# Substitutions in a nanobody against dynein light chain

The target is a dynein light chain from a protostome, a small subunit of the dynein motor complex. The site is a groove formed by beta strands and a flanking helix.

Target sequence: MIRDCDMSEEMQKEAVQQAERAVELHTVEKDIAQYIKKQFDKKYSPPWHCIVGQNFGSYVTHESNHFIYFYVGNLAILLFKTG

Starting nanobody: QVQLVESGGGLVQAGGSLRLSCAVSGRISGNSVFGWFRQAPGKEREFVATIIDFIGAILYADSVKGRFTISRDTAKNMVFLQMNSLKIEDTALYYCAVVTDGDLSISLGSDDYNYWGQGTQVTVSS

The predicted pose of the binder on its target:
């Protein structure tokens, strides 16, 4: 479930797909975040940051068109690019 | 070695405000992540707020967003939690914590923090 997005449709699909894979592969939130960040750094221009938790809000400074906040199950996933 | 000392807790009526302080001593890297956590009796320690200066991110638990503000004074090595519109449910022991070599793939779990203060009690009365 996408809660907030400033990102191309192609990247949105990629973010959701990689997050679903990360949750299938890992149970620890830190490992989920690391998986997603690494996939985005590999496919797109780094640096990406990924934060995983439950029921959080954020204030972030991000590069235009490079931000998404969404849920996979009960996990909130924040993925964005800086600089 | 990093040491954290919280202060500013106390008794306050519902709707009131408190400001918690966390004095940080020891080696602090530019990749440090600071957080506030709390634990009420009989409950698990829960995430309250995190400040990640090196990527410009501030995060709050939904239960405190809009009421609490985390901030940092890097010159004084201090971390703060301004708590407004306090509710009885905010009663807990509040901990300051830090990860001194933070990764860019951060979770909000307490297990990710490797240095902790002793905590400061906040009690909100009706």

Numbering is sequential along each chain, not by an antibody scheme. All structures and outcomes here are predicted, not measured.

Initially, the binder's CDR2 and adjoining framework form backbone hydrogen bonds with target N55, G57, Y59 and T61, while CDR3 pairs with target C50 and V52 beside the helix. Each mutant is compared with the parent, the best design so far.

## Mutant 1

What does L104->G/S105->R do in CDR3?

Result: It underperforms in silico. In the parent, L104 rests on target H49 and S105 on target A33, Q34 and K37; the mutant cannot be placed reliably. Arginine may crowd that lysine-bearing helix, but neither substitution is isolated.

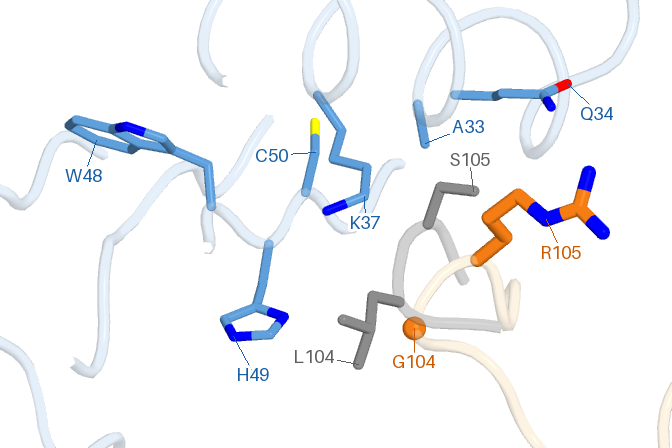
L104->G/S105->R near target A33, K37 and H49, with old side chains gray, new ones orange and target residues blue. Here and below, any dashes link polar atoms that lie close in one sampled model; some don't hold up in repeat predictions, and the text doesn't count them.

## Mutant 2

How does I58->W/I106->L fare?

Result: The pair is predicted to weaken binding. The parent's isoleucines make backbone hydrogen bonds with target Y59 and C50, respectively. Losing their strand-favoring beta branching might matter, but no dependable pose emerges to show it.

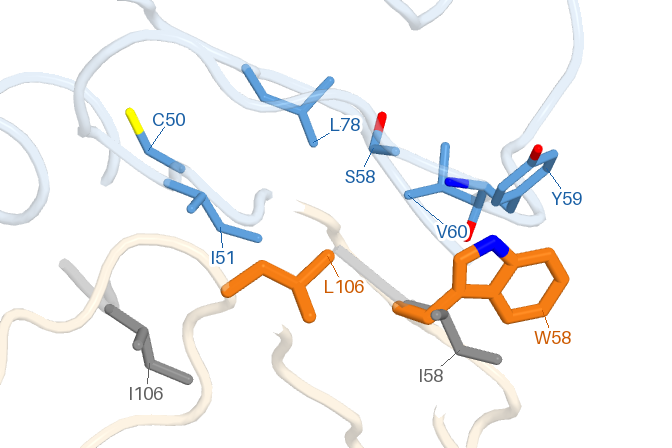
I58->W/I106->L overlaid on the parent's pose, near target C50, I51 and Y59.

## Mutant 3

What follows from D103->Q/D112->E in CDR3?

Result: Predicted binding is essentially unchanged, and the parent stays. Binder position 103 still only grazes the helix, and E112 meets target K30 as aspartate does. Binder I106 gains contact with target I51, without evident benefit.

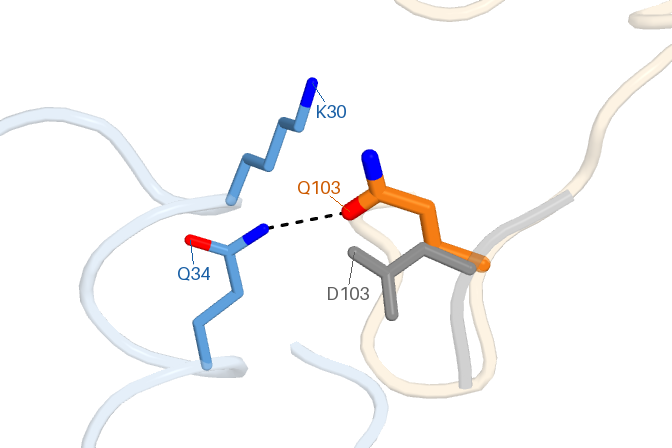
D103->Q beside target K30 and Q34.

## Mutant 4

Does L108->I matter?

Result: It is computed to be neutral and is not kept. Isoleucine retains the backbone bond to target V52 and contact with F56, trading target I51 for G53, while binder D62 loses a hydrogen bond. Either aliphatic shape seems acceptable.

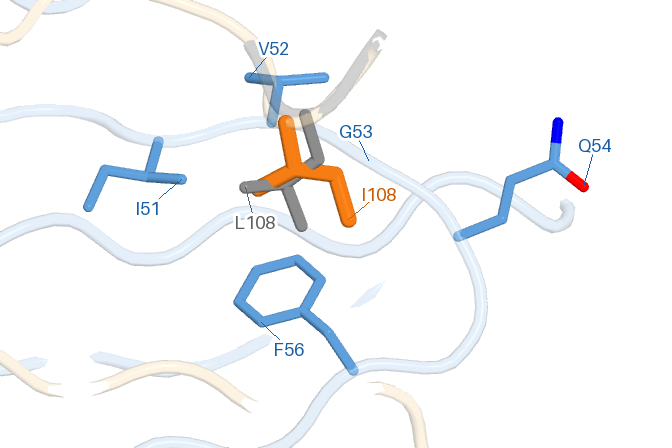
L108->I among target I51, V52, G53 and F56.

## Mutant 5

What is the effect of L59->Q/S107->E?

Result: The predicted effect is negative, and the pose uncertain. Binder L59 normally lies against target I51, F56 and S58, and binder S107 against target E29 and K30. Glutamine may be too polar for the first patch, or glutamate may repel E29.

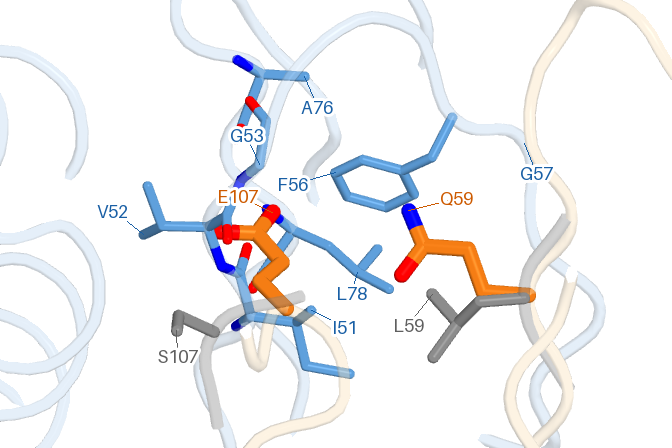
L59->Q/S107->E overlaid on the parent's pose, near target I51, V52 and F56.

## Mutant 6

How does I58->Y/S105->T compare?

Result: It outperforms the parent in silico and replaces it. Binder Y58 keeps the backbone bond to target Y59, while binder T105 retains only target A33 of serine's partners. Both new residues suit extended strands, but the contacts do not explain the gain: CDR3 even loses interactions with target E29 and V52.

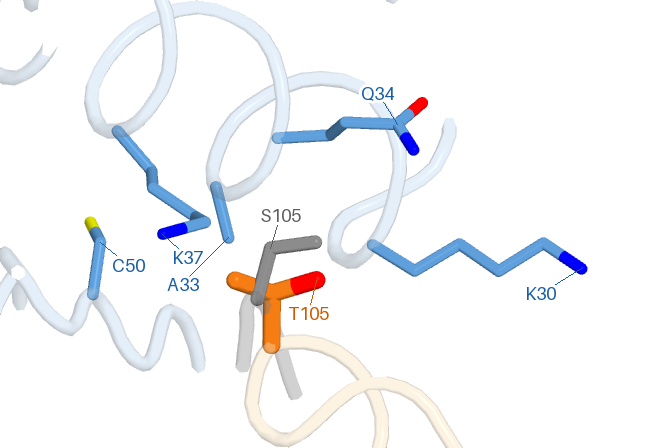
S105->T beside target A33, Q34 and K37.

## Mutant 7

What happens with L59->G in CDR2?

Result: It is computed to be unfavorable, with no settled pose. Glycine removes the side chain covering target I51, F56 and S58, so lost hydrophobic packing or a floppier strand is the likely cost.

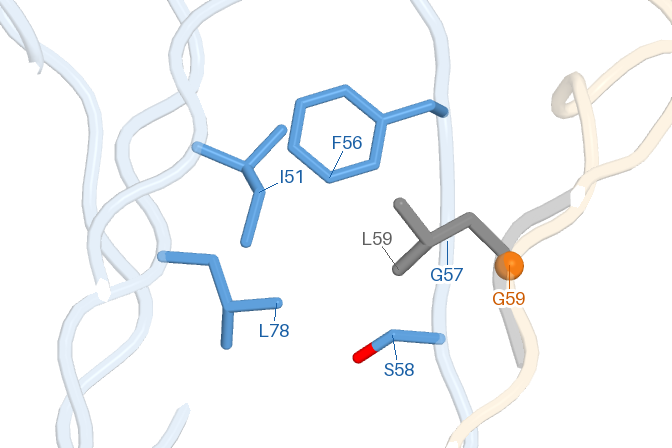
L59->G overlaid on the parent's pose, near target I51, F56 and S58.

## Mutant 8

And L59->M/S107->D?

Result: This mutant underperforms badly in silico, and its placement is unclear. Methionine is hydrophobic but may fit target I51 and F56 less snugly than leucine. Binder S107 has no stable contact in this parent, though aspartate could be repelled by target E29.

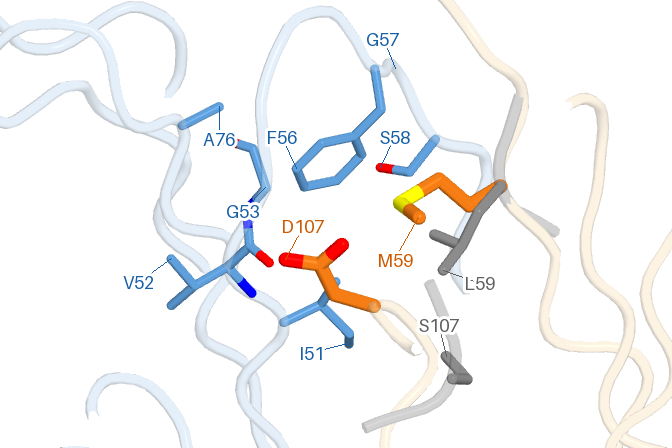
L59->M/S107->D overlaid on the parent's pose, near target I51, V52 and F56.

## Mutant 9

What does A57->Y/D103->A do?

Result: The modelled interface deteriorates sharply, leaving no trustworthy pose. Binder A57 only brushes target Y59, V60 and F80, yet there may be no room for a ring. Alanine at binder position 103 also forfeits this parent's hydrogen bond to target Q34.

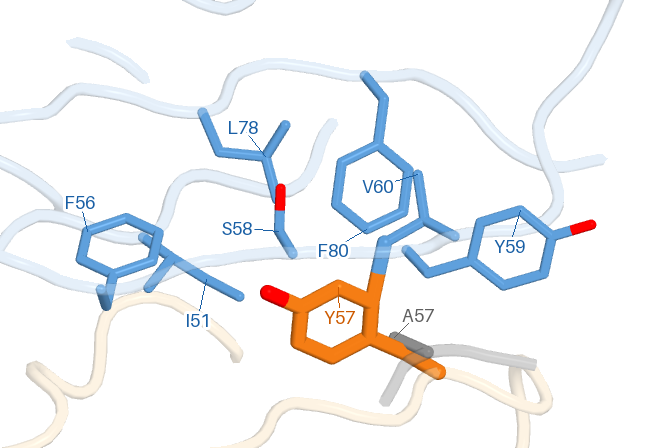
A57->Y near target Y59, V60 and F80.

## Mutant 10

How does G56->Y fare in CDR2?

Result: The predicted effect is negligible, so glycine stays. Its backbone bond to target T61 gives way to glancing contacts with Y59, V60 and T61. New packing of binder Y58 on target Y59 may compensate.

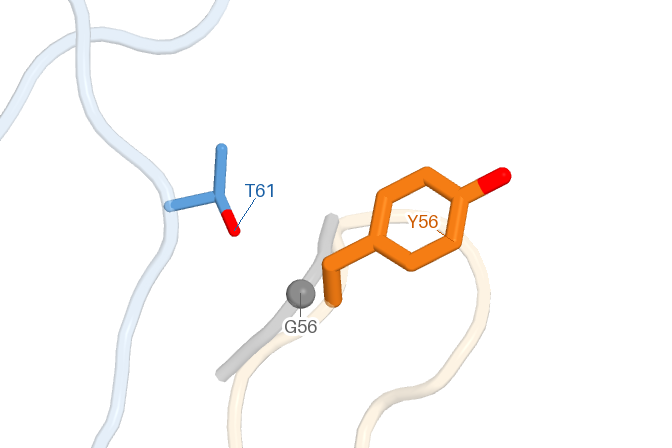
G56->Y beside target T61.

## Mutant 11

What comes of L108->Y?

Result: It is predicted to weaken binding greatly. Leucine sits against target I51 and F56, whereas the mutant finds no reliable placement. Since isoleucine is tolerated, tyrosine is probably too large or polar for this patch.

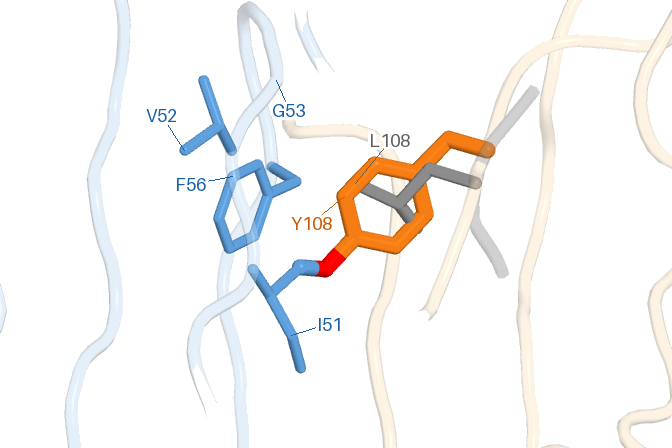
L108->Y among target I51, V52, G53 and F56.

## Mutant 12

What about L59->Y/L104->H?

Result: The pair is computed to be highly unfavorable. Polar rings replace leucines that cover target I51, F56 and S58 in one case and H49 in the other. Either may fit poorly; with the pose unresolved, the cause stays open.

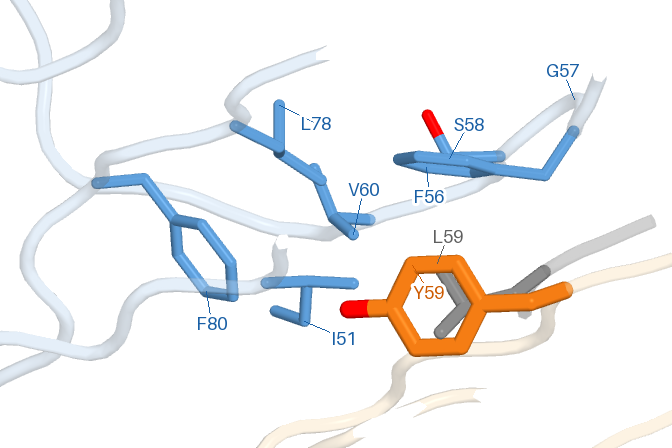
L59->Y near target I51, F56 and S58.

## Mutant 13

How does CDR2 respond to I55->H/A57->V?

Result: The predicted effect is strongly negative, with no clear binding mode. Binder I55 leans on target H49 and F80, where histidine would offer less hydrophobic surface. Valine might also crowd target V60.

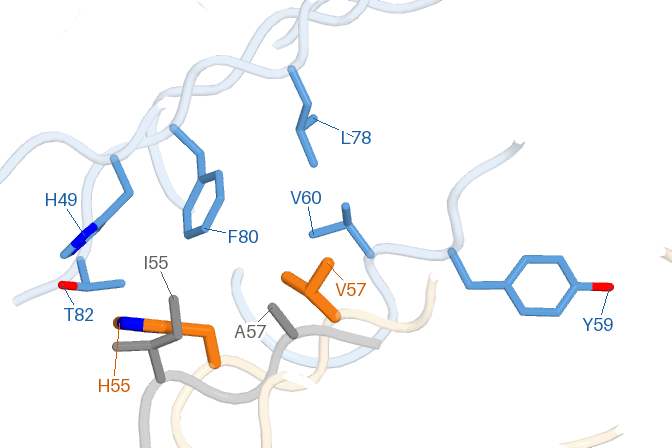
I55->H/A57->V near target H49, V60 and F80.

## Mutant 14

What does I55->Y/A57->W do at the same positions?

Result: It underperforms severely in silico and cannot be positioned with confidence. The rings may overfill the space around target H49, V60 and F80. Every enlargement of binder A57 has fared poorly, though always alongside another substitution.

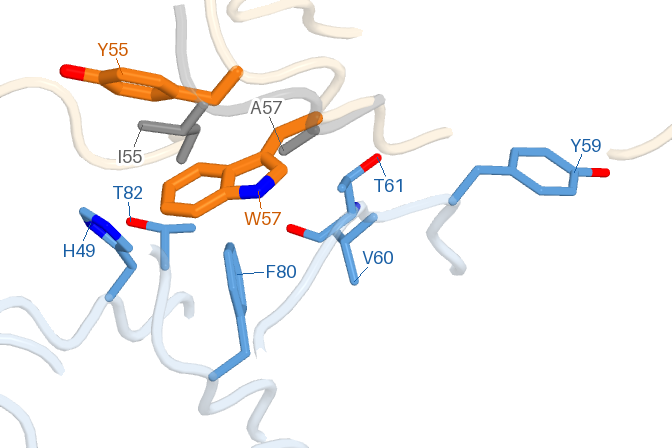
I55->Y/A57->W overlaid on the parent's pose, near target H49, V60 and F80.

## Mutant 15

What is the effect of G102->Y in CDR3?

Result: It is predicted to strengthen binding greatly, and the mutant becomes the parent. Glycine has no lasting contact, but tyrosine both lies against target H49 and hydrogen-bonds to it, as suits a ring bearing a hydroxyl. Binder D103 also gains a salt bridge to target K30, and binder Y58 and L104 gain packing on target Y59 and K37, respectively.

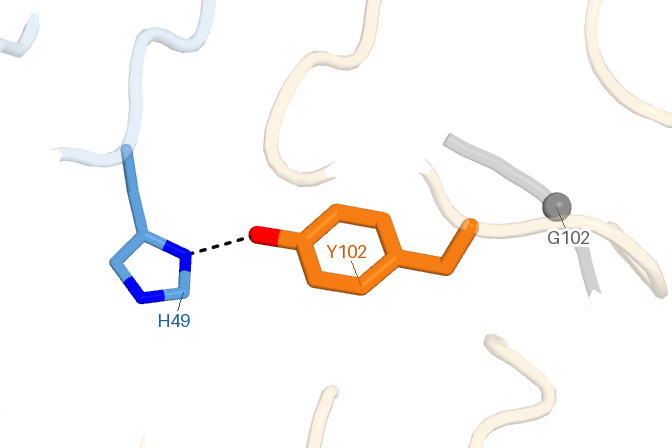
G102->Y beside target H49.

## Mutant 16

How does L104->G/S107->G compare?

Result: The modelled interface improves, and both substitutions are kept. Binder position 104 gives up target K37 and H49 but keeps its backbone bond to C50; binder position 107 loses its hydrogen bond to target E29 and most of its packing. In return, binder L108 gains a backbone bond to target E29 and contact with G53, and binder F47 reaches target F56. The glycines may let CDR3 settle better. L104->G also appears in mutant 1, so its partner or the parent apparently matters.

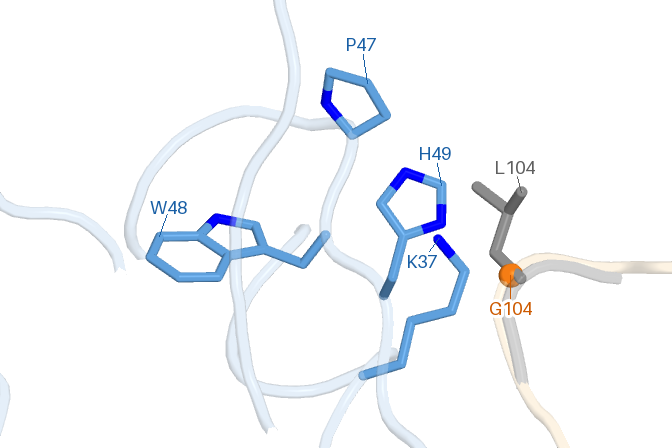
L104->G near target K37, W48 and H49.

## Mutant 17

What happens with I106->F?

Result: It is computed to be unfavorable. Phenylalanine preserves the backbone bonds to target C50 and V52 and contact with I51. However, binder F47 leaves target F56, and binder D112 loses its salt bridge to target K30, suggesting that the ring shifts the wider fit.

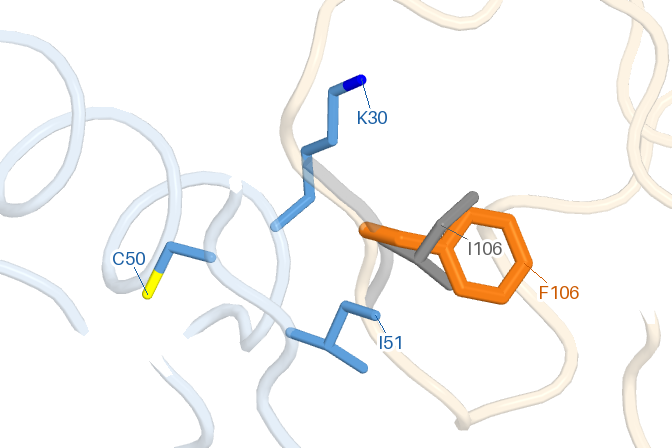
I106->F near target K30, C50 and I51.

## Mutant 18

What follows from G107->P/L108->F?

Result: The modelled interface deteriorates markedly. Phenylalanine touches target G53, Q54 and F56 but lacks leucine's contact with I51 and backbone bonds to E29 and V52. Proline makes no consistent contact, and binder T105 loosens from the helix. Either proline's rigidity or the ring's bulk could distort the strand.

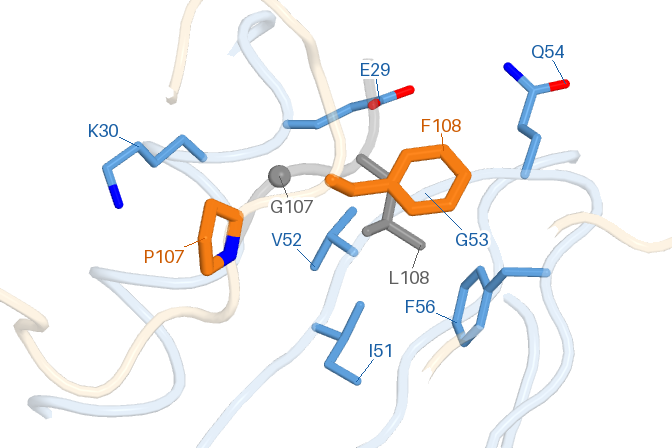
G107->P/L108->F near target E29, I51, V52 and F56.

## Mutant 19

How does I55->L/T105->V fare?

Result: It underperforms in silico. Leucine keeps target H49 and F80 and adds T82. Valine still lies along the helix, but threonine's hydrogen bonds to target K30 vanish, as does binder D103's salt bridge. The missing hydroxyl is a plausible cause, though not isolated.

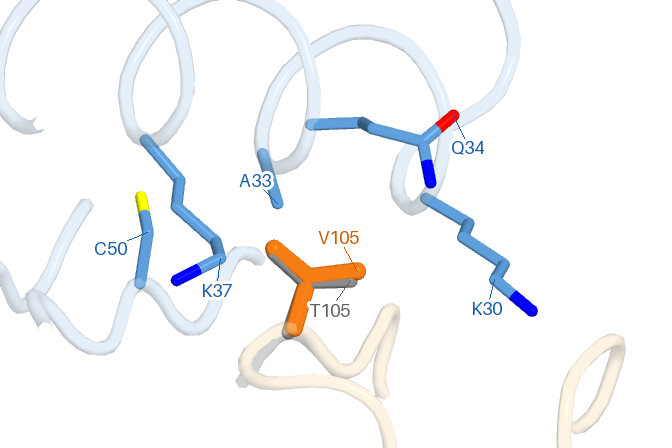
T105->V beside target K30, A33, Q34 and K37.

## What this target wants

The best design is mutant 16, carrying I58->Y/G102->Y/L104->G/S105->T/S107->G. It far outperforms the start in silico, with a confidently predicted interface.

Final sequence: QVQLVESGGGLVQAGGSLRLSCAVSGRISGNSVFGWFRQAPGKEREFVATIIDFIGAYLYADSVKGRFTISRDTAKNMVFLQMNSLKIEDTALYYCAVVTDYDGTIGLGSDDYNYWGQGTQVTVSS

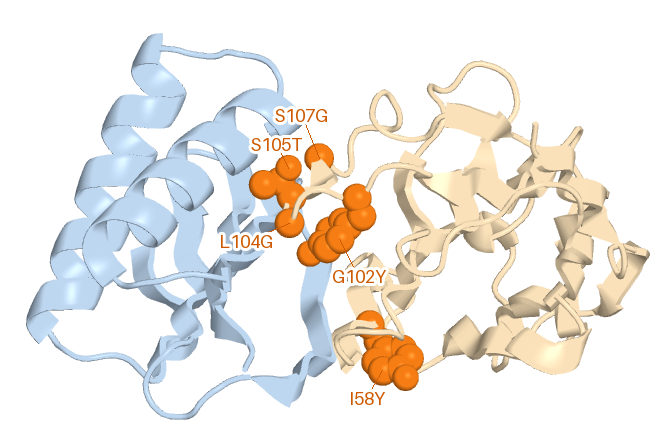
The final complex, target pale blue and binder pale orange, with side chains that differ from the start as orange spheres.

The predictions favor a binder that pairs backbone with both sides of the groove: binder positions 56, 58, 60 and 62 along target N55 to T61, and binder 104, 106 and 108 with target C50 and V52. Between them, they favor medium aliphatic side chains, with binder L59, I106 and L108 over the target's I51 and F56 patch, and binder I55 on target H49 and F80.

The clearest single gain is binder Y102 against target H49. Toward the helix, the favored design offers polar groups, binder T105, D103 and D112, around target K30. Tyrosine at binder 58 and glycines at 104 and 107 are supported only as parts of pairs.

The predictions disfavor aromatic rings at binder 106 and 108, and removal of the L59 side chain. Less certainly, because the evidence comes from double substitutions, they discourage other replacements of binder L59 or I55, added bulk at 57, arginine or valine at 105, and acidic residues or proline at 107.